Mutations in a nanobody designed against the thioesterase PaaI

The nanobody covered a stretch of β-sheet and an adjoining loop on the bacterial hydroxyphenylacetyl-CoA thioesterase PaaI. The strands presented a mixture of charged and hydrophobic side chains, while the loop offered small residues and exposed backbone.

Target sequence: MTDPHAPDDALATAAGDALYARDRTAHHLGIRLDAIAPGYARMSLTVQEWMLQGHDMCHGGIMFALADTAMAFASNSRGTSHVALNANIDFLRPAFAGETLVAEAREGNRTRRTGMYDVSIVNAAGETVCHFRGRTYGTGAPVIRDETT

Starting nanobody: QVQLQESGGGLVQPGGSLRLSCAASGRIDSFDWLGWFRQAPGKGREFVASIWGDGSTIDYTDSVKGRFTISRDNAKNTMYLQMNNLKPEDTATYYCARRPSFRDSSGGLPEPHWGQGTQVTVSS

Modelled complex:
């Protein structure tokens, strides 16, 4: 049956696929693109042993990278390239090796040139591990590159 | 608010199997988080398994890996927990839970809500 959001969802999927294919950091860290929609992305990561910091918990920088990547995909989901301008994170709960963390990024506000995004990272039990808020700036370039130009 | 109702609990011998169902009174969004928890007498509620509404991410607590399988049937707005090779330590009240999608939240973090529970007893 026809989904009234299908054109925007198809664009989000195409943008996400294009961006993910180029995202060498996401591939190196094992960050997966699980879902994308206009202004929304869900990304996941399984905490590896090498990601542990000196108190045997997942390094906050790894969780920041997961959240930042989720913001990048949510902000680029509309087809226009956005880059990070500012971000803050609260670390609310520790995470440990073997845990799968899931980040959901949601657009809060978008102007022609800027976006505002909230990201929630949850563990397998649905408990919030991190809160992240960031701003993005639109570069004007398309996310999906024209191979024939 | 969507209501959740568990079914399929019962008494079973060690090594046996049960299938729990969690029926929702309304549509479960493909972006929702769905989970099973259990609570043994005198203990806190513990995570058992979870699945995201589109089926993309599935997690289990270590003690049930390889024995339990979570799944969902989108057409029926129902989630399942297939429990094989049951052990006495699996005895508990099992609860299904739903955490609404962050996509549709209006500025706060969504909170999970719970069903009424179904009893599973594994006894020799």
């Amino acid at each position: 049956m026809t989904d009234p959001h299908a054109p925007d969802d198809a664009l989000a999927t195409a943008a996400g696929d294009a961006l993910y294919a180029r995202d060498r950091t996401a591939h190196h860290l094992g960050i997966r693109l699980d879902a994308i929609a206009p202004g929304y992305a869900r990304m996941s990561l399984t905490v590896q042993e090498w990601m542990l910091q000196g108190h045997d918990m997942c390094h906050g920088g790894i969780m920041f990278a997961l959240a930042d990547t989720a913001m990048a995909f949510a902000s680029n989901s509309r087809g226009t390239s956005h880059v990070a301008l500012n971000a803050n994170i609260d670390f609310l709960r520790p995470a440990f090796a073997g845990e799968t963390l899931v980040a959901e990024a949601r657009e809060g506000n978008r102007t022609r040139r800027t976006g505002m995004y909230d990201v929630s990272i949850v563990n397998a039990a649905g408990e919030t591990v991190c809160h992240f808020r960031g701003r993005t700036y639109g570069t004007g370039a398309p996310v999906i590159r024209d191979e024939t130009t | 608010q969507v209501q959740l109702q568990e079914s399929g609990g019962g008494l079973v011998q060690p090594g046996g199997s049960l299938r729990l169902s969690c029926a929702a009174s309304g549509r479960i969004d493909s972006f929702d988080w769905l989970g099973w928890f259990r609570q043994a007498p005198g203990k806190g509620r513990e995570f058992v398994a979870s699945i995201w509404g589109d089926g993309s991410t599935i997690d289990y607590t270590d003690s049930v890996k390889g024995r339990f399988t979570i799944s969902r049937d989108n057409a029926k707005n129902t989630m399942y927990l297939q429990m094989n090779n049951l052990k006495p330590e699996d005895t508990a009240t099992y609860y299904c839970a739903r955490r609404p999608s962050f996509r549709d939240s209006s500025g706060g973090l969504p909170e999970p809500h719970w069903g009424q529970g179904t009893q599973v007893t594994v006894s020799s």

All structures and outcomes described here were computed from models of the interface, and none was measured. Residues are numbered sequentially along each chain, without an antibody numbering scheme.

Initially, the binder's Trp33, Phe37 and Phe47 surrounded the target loop at Ala124 to Gly126. CDR2 met target Arg42, and CDR3 lay across the strands bearing target Glu104, Arg106 and Ser120. Each variant was made from, and compared with, the best design so far, termed the current lead.

1. Asp54Pro/Ser56Ala ranked far lower than the starting design. These CDR2 residues had both held target Arg42, Asp54 through a salt bridge and Ser56 through a hydrogen bond, and the variant had no reliable binding pose. Neither new side chain can make such bonds, and proline may also have distorted the turn, but the two effects were not separated.

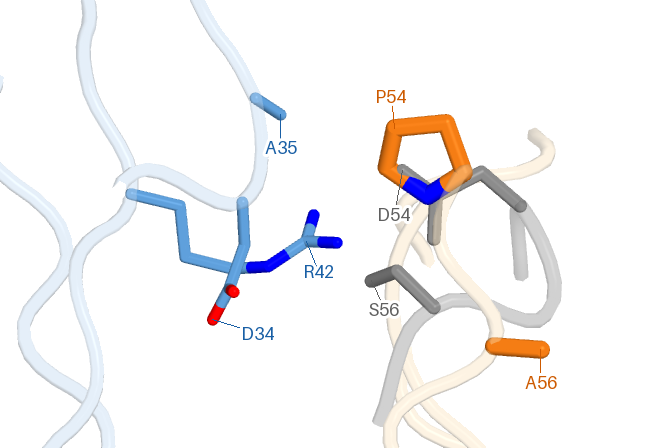
Asp54Pro/Ser56Ala laid onto the earlier pose, with old side chains in gray, new ones in orange, and target Asp34, Ala35 and Arg42 in blue. Here and below, any dashes link polar atoms that lie close in one sampled model; the text counts only contacts that most of the models share.

2. Ser56Asp was predicted to impair binding severely. Serine's hydrogen bond to target Arg42 might have become a salt bridge, but the binder could no longer be placed with confidence. Repulsion from binder Asp54 or target Asp34 may have outweighed any attraction to the arginine.

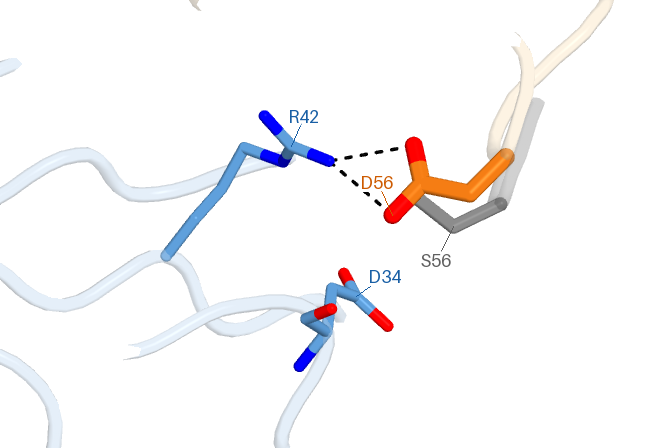
Ser56Asp beside target Asp34 and Arg42.

3. Arg99Leu, in CDR3, ranked far below the current lead. Arginine had formed a salt bridge with target Glu104 and a hydrogen bond with Ser120. The variant's pose was uncertain, plausibly because a shorter, nonpolar side chain could satisfy neither partner.

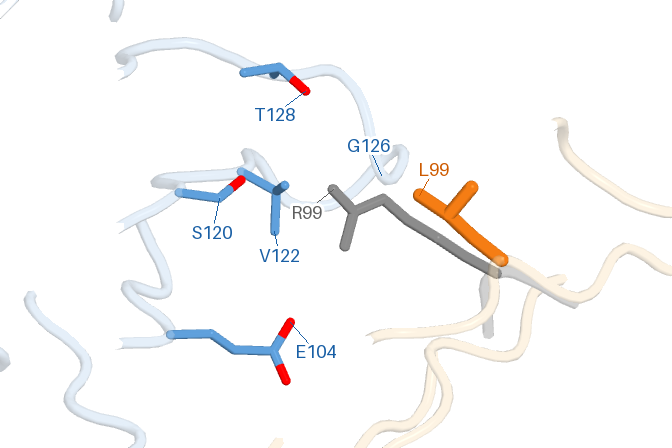
Arg99Leu laid onto the earlier pose, near target Glu104, Ser120 and Thr128.

4. Trp33Tyr/Asp59Tyr ranked much lower. In CDR1, Trp33 had donated a hydrogen bond to the backbone of target Ala124 and rested against Ala125 and Gly126, while Asp59 in CDR2 lay against Ala124. No dependable complex emerged, and either tyrosine could have disturbed the fit around this loop.

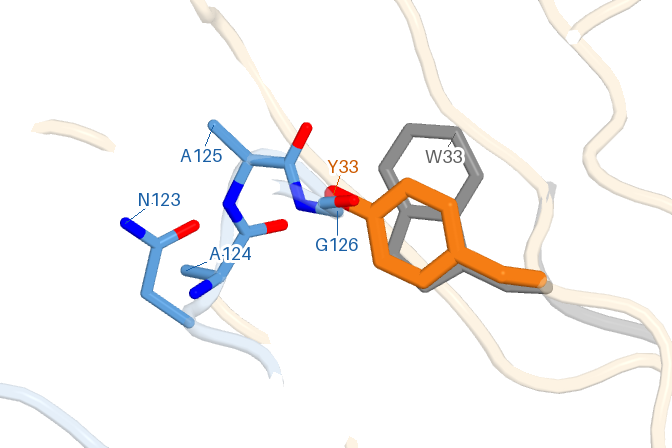
Trp33Tyr laid onto the earlier pose, beside the target loop from Asn123 to Gly126.

5. Asp59Tyr alone was predicted to impair binding greatly. The aspartate's contact with target Ala124 gave way to an unresolved pose, suggesting too little room for an aromatic ring. This mutation sufficed to explain the preceding result, leaving the effect of Trp33Tyr unknown.

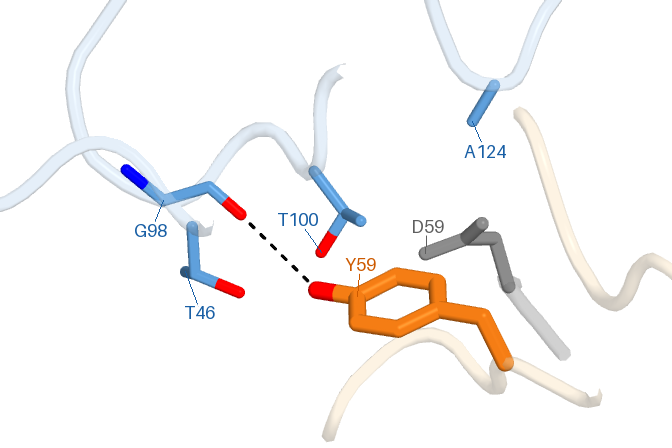
Asp59Tyr with target Thr46, Gly98, Thr100 and Ala124.

6. Asp59Ser ranked about level with the current lead and was not kept. Serine only grazed target Ala124, while binder Arg99 gained a hydrogen bond to the backbone of target Gly126. The negative charge at position 59 therefore appeared dispensable when the replacement was small.

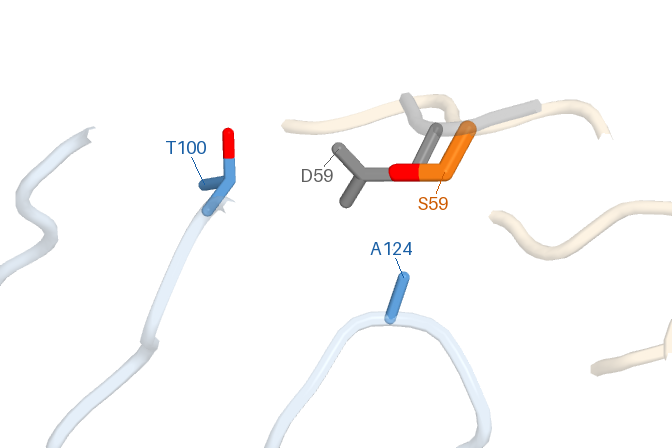
Asp59Ser beside target Thr100 and Ala124.

7. Ser30Tyr/Phe102Thr fell far down the ranking. Ser30 in CDR1 had only brushed target Arg42, whereas Phe102 in CDR3 had covered target Glu104, Arg106 and Asp118 to Ser120, with a backbone hydrogen bond to Arg106. The variant lacked a credible pose. Threonine may have been too small and polar for that patch, although the added tyrosine could also have been responsible.

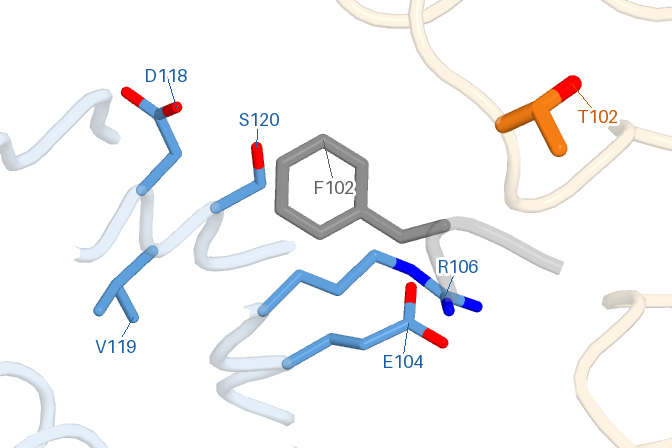
Phe102Thr with target Glu104, Arg106 and Asp118 to Ser120.

8. Asp59Glu ranked far lower. The mutation kept the charge beside target Ala124 and added just one methylene group, yet the binder's placement became uncertain. Together with the tyrosine and serine results, this pointed to a size limit at position 59.

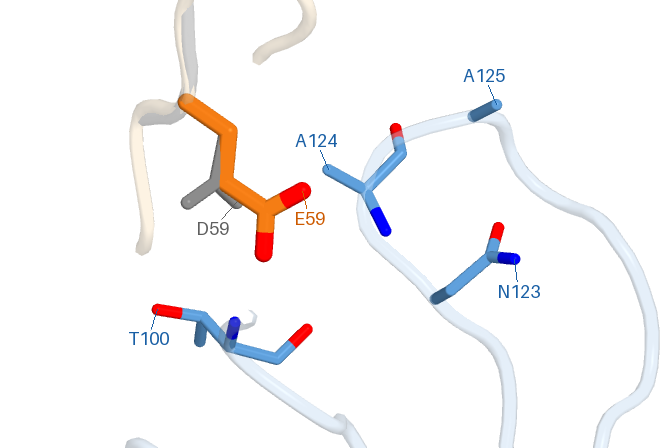
Asp59Glu laid onto the earlier pose, near target Thr100 and Asn123 to Ala125.

9. Phe102Leu was predicted to improve binding, and the variant became the current lead. Leucine gave up target Asp118 and Ser120 but stayed against Glu104, Arg106 and Val119, and its backbone now hydrogen-bonded to Glu104 in place of Arg106. A smaller side chain that remained hydrophobic may have seated CDR3 better on the sheet. Binder Arg99 also gained a bond to the target Gly126 backbone, though that bond had brought no net benefit in variant 6.

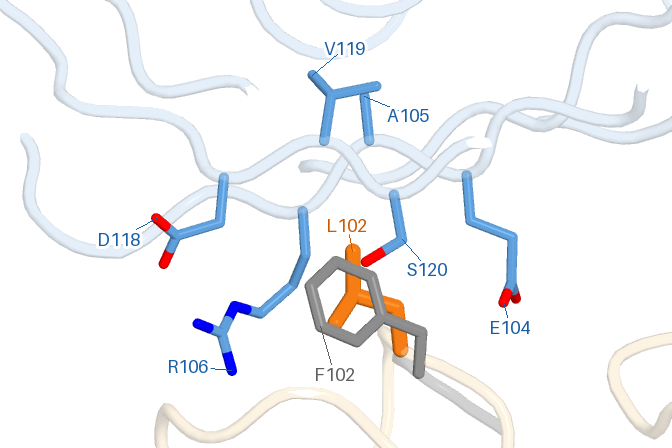
Phe102Leu with target Glu104 to Arg106 and Asp118 to Ser120.

10. Trp52Met ranked far beneath the current lead. This CDR2 tryptophan had spanned target Arg42, Val102, Glu104 and Val122, and no trustworthy pose was found without it. Methionine is hydrophobic but narrow and flexible, so it probably could not replace a broad ring lying across several strands.

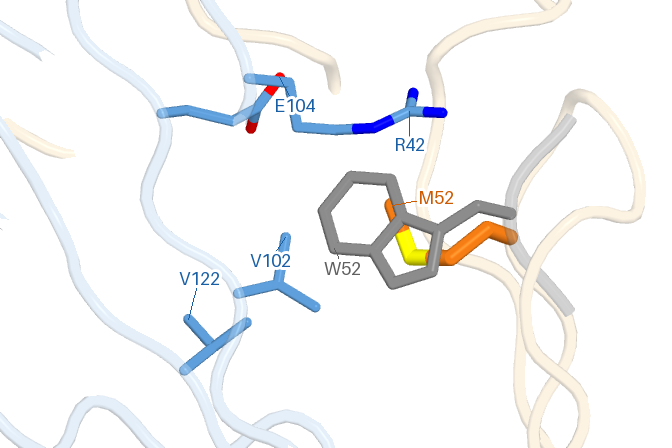
Trp52Met with target Arg42, Val102, Glu104 and Val122.

11. Leu109Trp/Pro112Phe ranked higher, and both CDR3 mutations were carried forward. Where leucine had reached only target His131, tryptophan also covered Asp118, Val119 and Ser120. Phe112 settled against target Gly126, which proline had scarcely reached, and the backbone of binder Gly108 gained a hydrogen bond to target Arg106. The larger rings probably buried more surface, but neither mutation was tested alone.

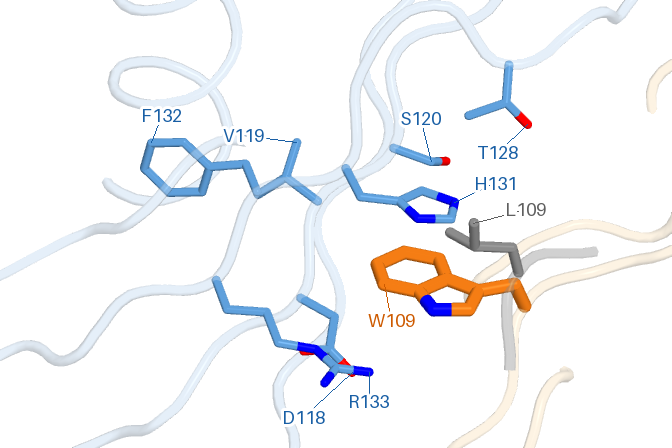
Leu109Trp with target residues including Asp118, Val119, Ser120 and His131.

12. Arg99Tyr was predicted to impair binding sharply. In the current lead, arginine now lay against target Val122 and Gly126 and hydrogen-bonded to Thr128 and the Gly126 backbone. Tyrosine left the complex poorly defined, suggesting that a rigid ring and hydroxyl could not reproduce arginine's flexible reach and hydrogen bonding.

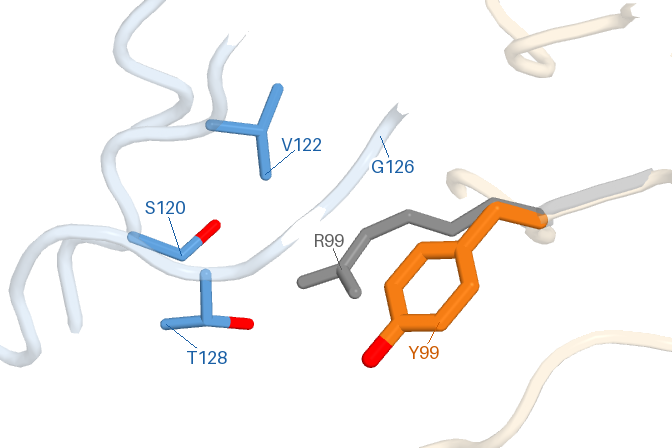
Arg99Tyr laid onto the earlier pose, near target Ser120, Val122, Gly126 and Thr128.

13. Thr57Glu, in CDR2, ranked much lower. Threonine had made glancing contact with target Asp34, Ser44, Thr100 and Val102, whereas glutamate found no stable partner. The binder shifted, losing backbone hydrogen bonds from its Leu102 to target Glu104 and from its Ser105 and Gly108 to target Arg106. A longer, negative side chain near Asp34 may have driven the displacement.

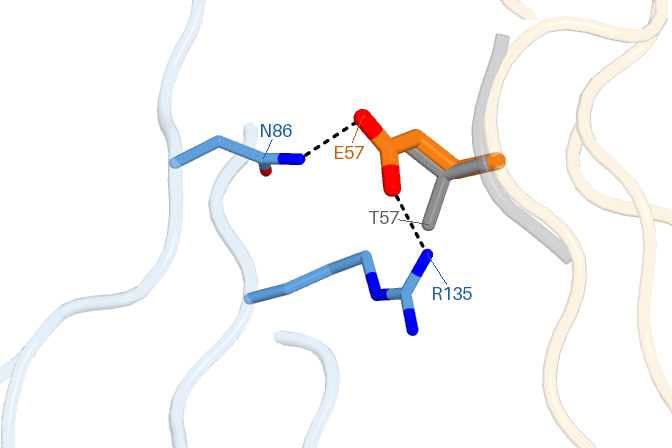
Thr57Glu with the old binder laid onto the new pose, showing target Asn86 and Arg135.

14. Thr57Val/Trp109Ile left the ranking essentially unchanged, and the current lead was retained. Valine rested on target Val102, while isoleucine met Thr128 instead of the wider patch beneath tryptophan. The bond between binder Gly108 and target Arg106 disappeared. A hydrophobic gain at position 57 may have offset a loss at 109, or both mutations may have been nearly neutral.

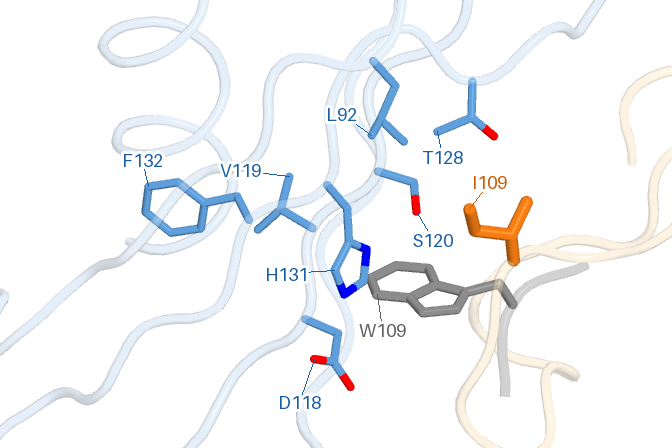
Trp109Ile with target residues including Asp118 to Ser120, Thr128 and His131.

15. Ser105Val, in CDR3, ranked higher and was incorporated into the current lead. Both residues hydrogen-bonded to target Arg106 through their backbone, so the contacts at this position did not explain the gain. The β-branched valine may have restricted the loop to a suitable shape.

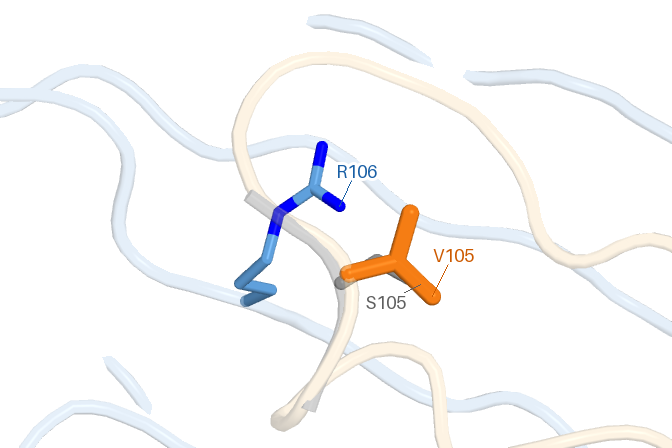
Ser105Val beside target Arg106.

16. Arg99Pro/Leu102Arg was predicted to impair binding heavily. Arg99 had hydrogen-bonded to target Gly126 and Thr128, while Leu102 had lain against target Glu104, Arg106 and Val119, bonding through its backbone to Glu104 and Arg106. No convincing pose remained. Proline removed hydrogen-bond donors and the new arginine brought positive charge toward Arg106, so either could have caused the loss.

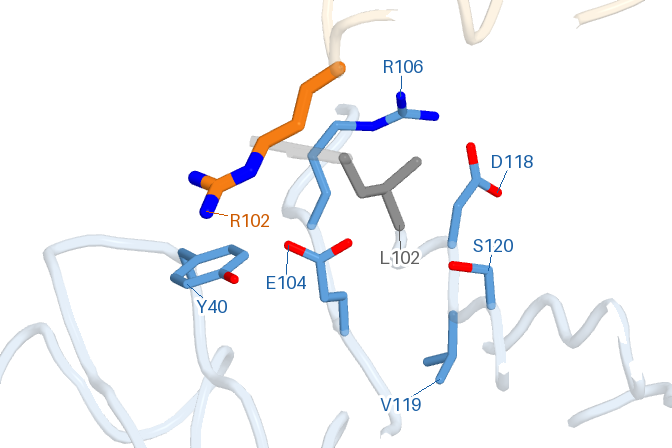
Leu102Arg laid onto the earlier pose, near target Tyr40, Glu104, Arg106 and Val119.

The best design overall was variant 15, which carried Phe102Leu/Ser105Val/Leu109Trp/Pro112Phe, all in CDR3. It ranked far higher than the starting nanobody, and its interface was predicted with confidence.

Final nanobody: QVQLQESGGGLVQPGGSLRLSCAASGRIDSFDWLGWFRQAPGKGREFVASIWGDGSTIDYTDSVKGRFTISRDNAKNTMYLQMNNLKPEDTATYYCARRPSLRDVSGGWPEFHWGQGTQVTVSS

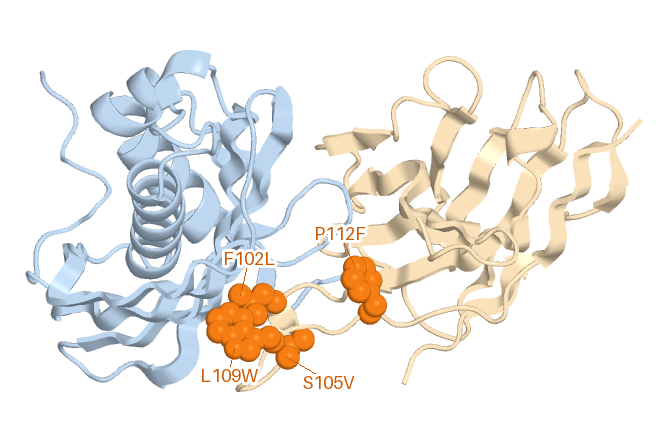
The final complex, with the target in pale blue, the binder in pale orange and side chains that differ from the start as orange spheres.

Against this surface, the predictions favored a binder that enclosed the target's Ala124 to Gly126 loop with aromatic residues (Trp33, Phe37 and Phe47) and hydrogen-bonded to its backbone through Trp33, Ser50 and Arg99. They also favored a broad ring at binder position 52, the Asp54 and Ser56 pair facing target Arg42, and a short side chain at 59. In CDR3, the preferred residues were leucine at 102 and valine at 105, with backbone bonds to target Glu104 and Arg106. Aromatic residues at binder positions 109 and 112, facing target His131 and Gly126 respectively, were favored as a pair.

The changes to avoid, on the same predictions, were added negative charge at binder position 56 or 57, side chains longer than aspartate at 59, and methionine in place of Trp52. Every variant that replaced the binder's Arg99 also ranked far lower.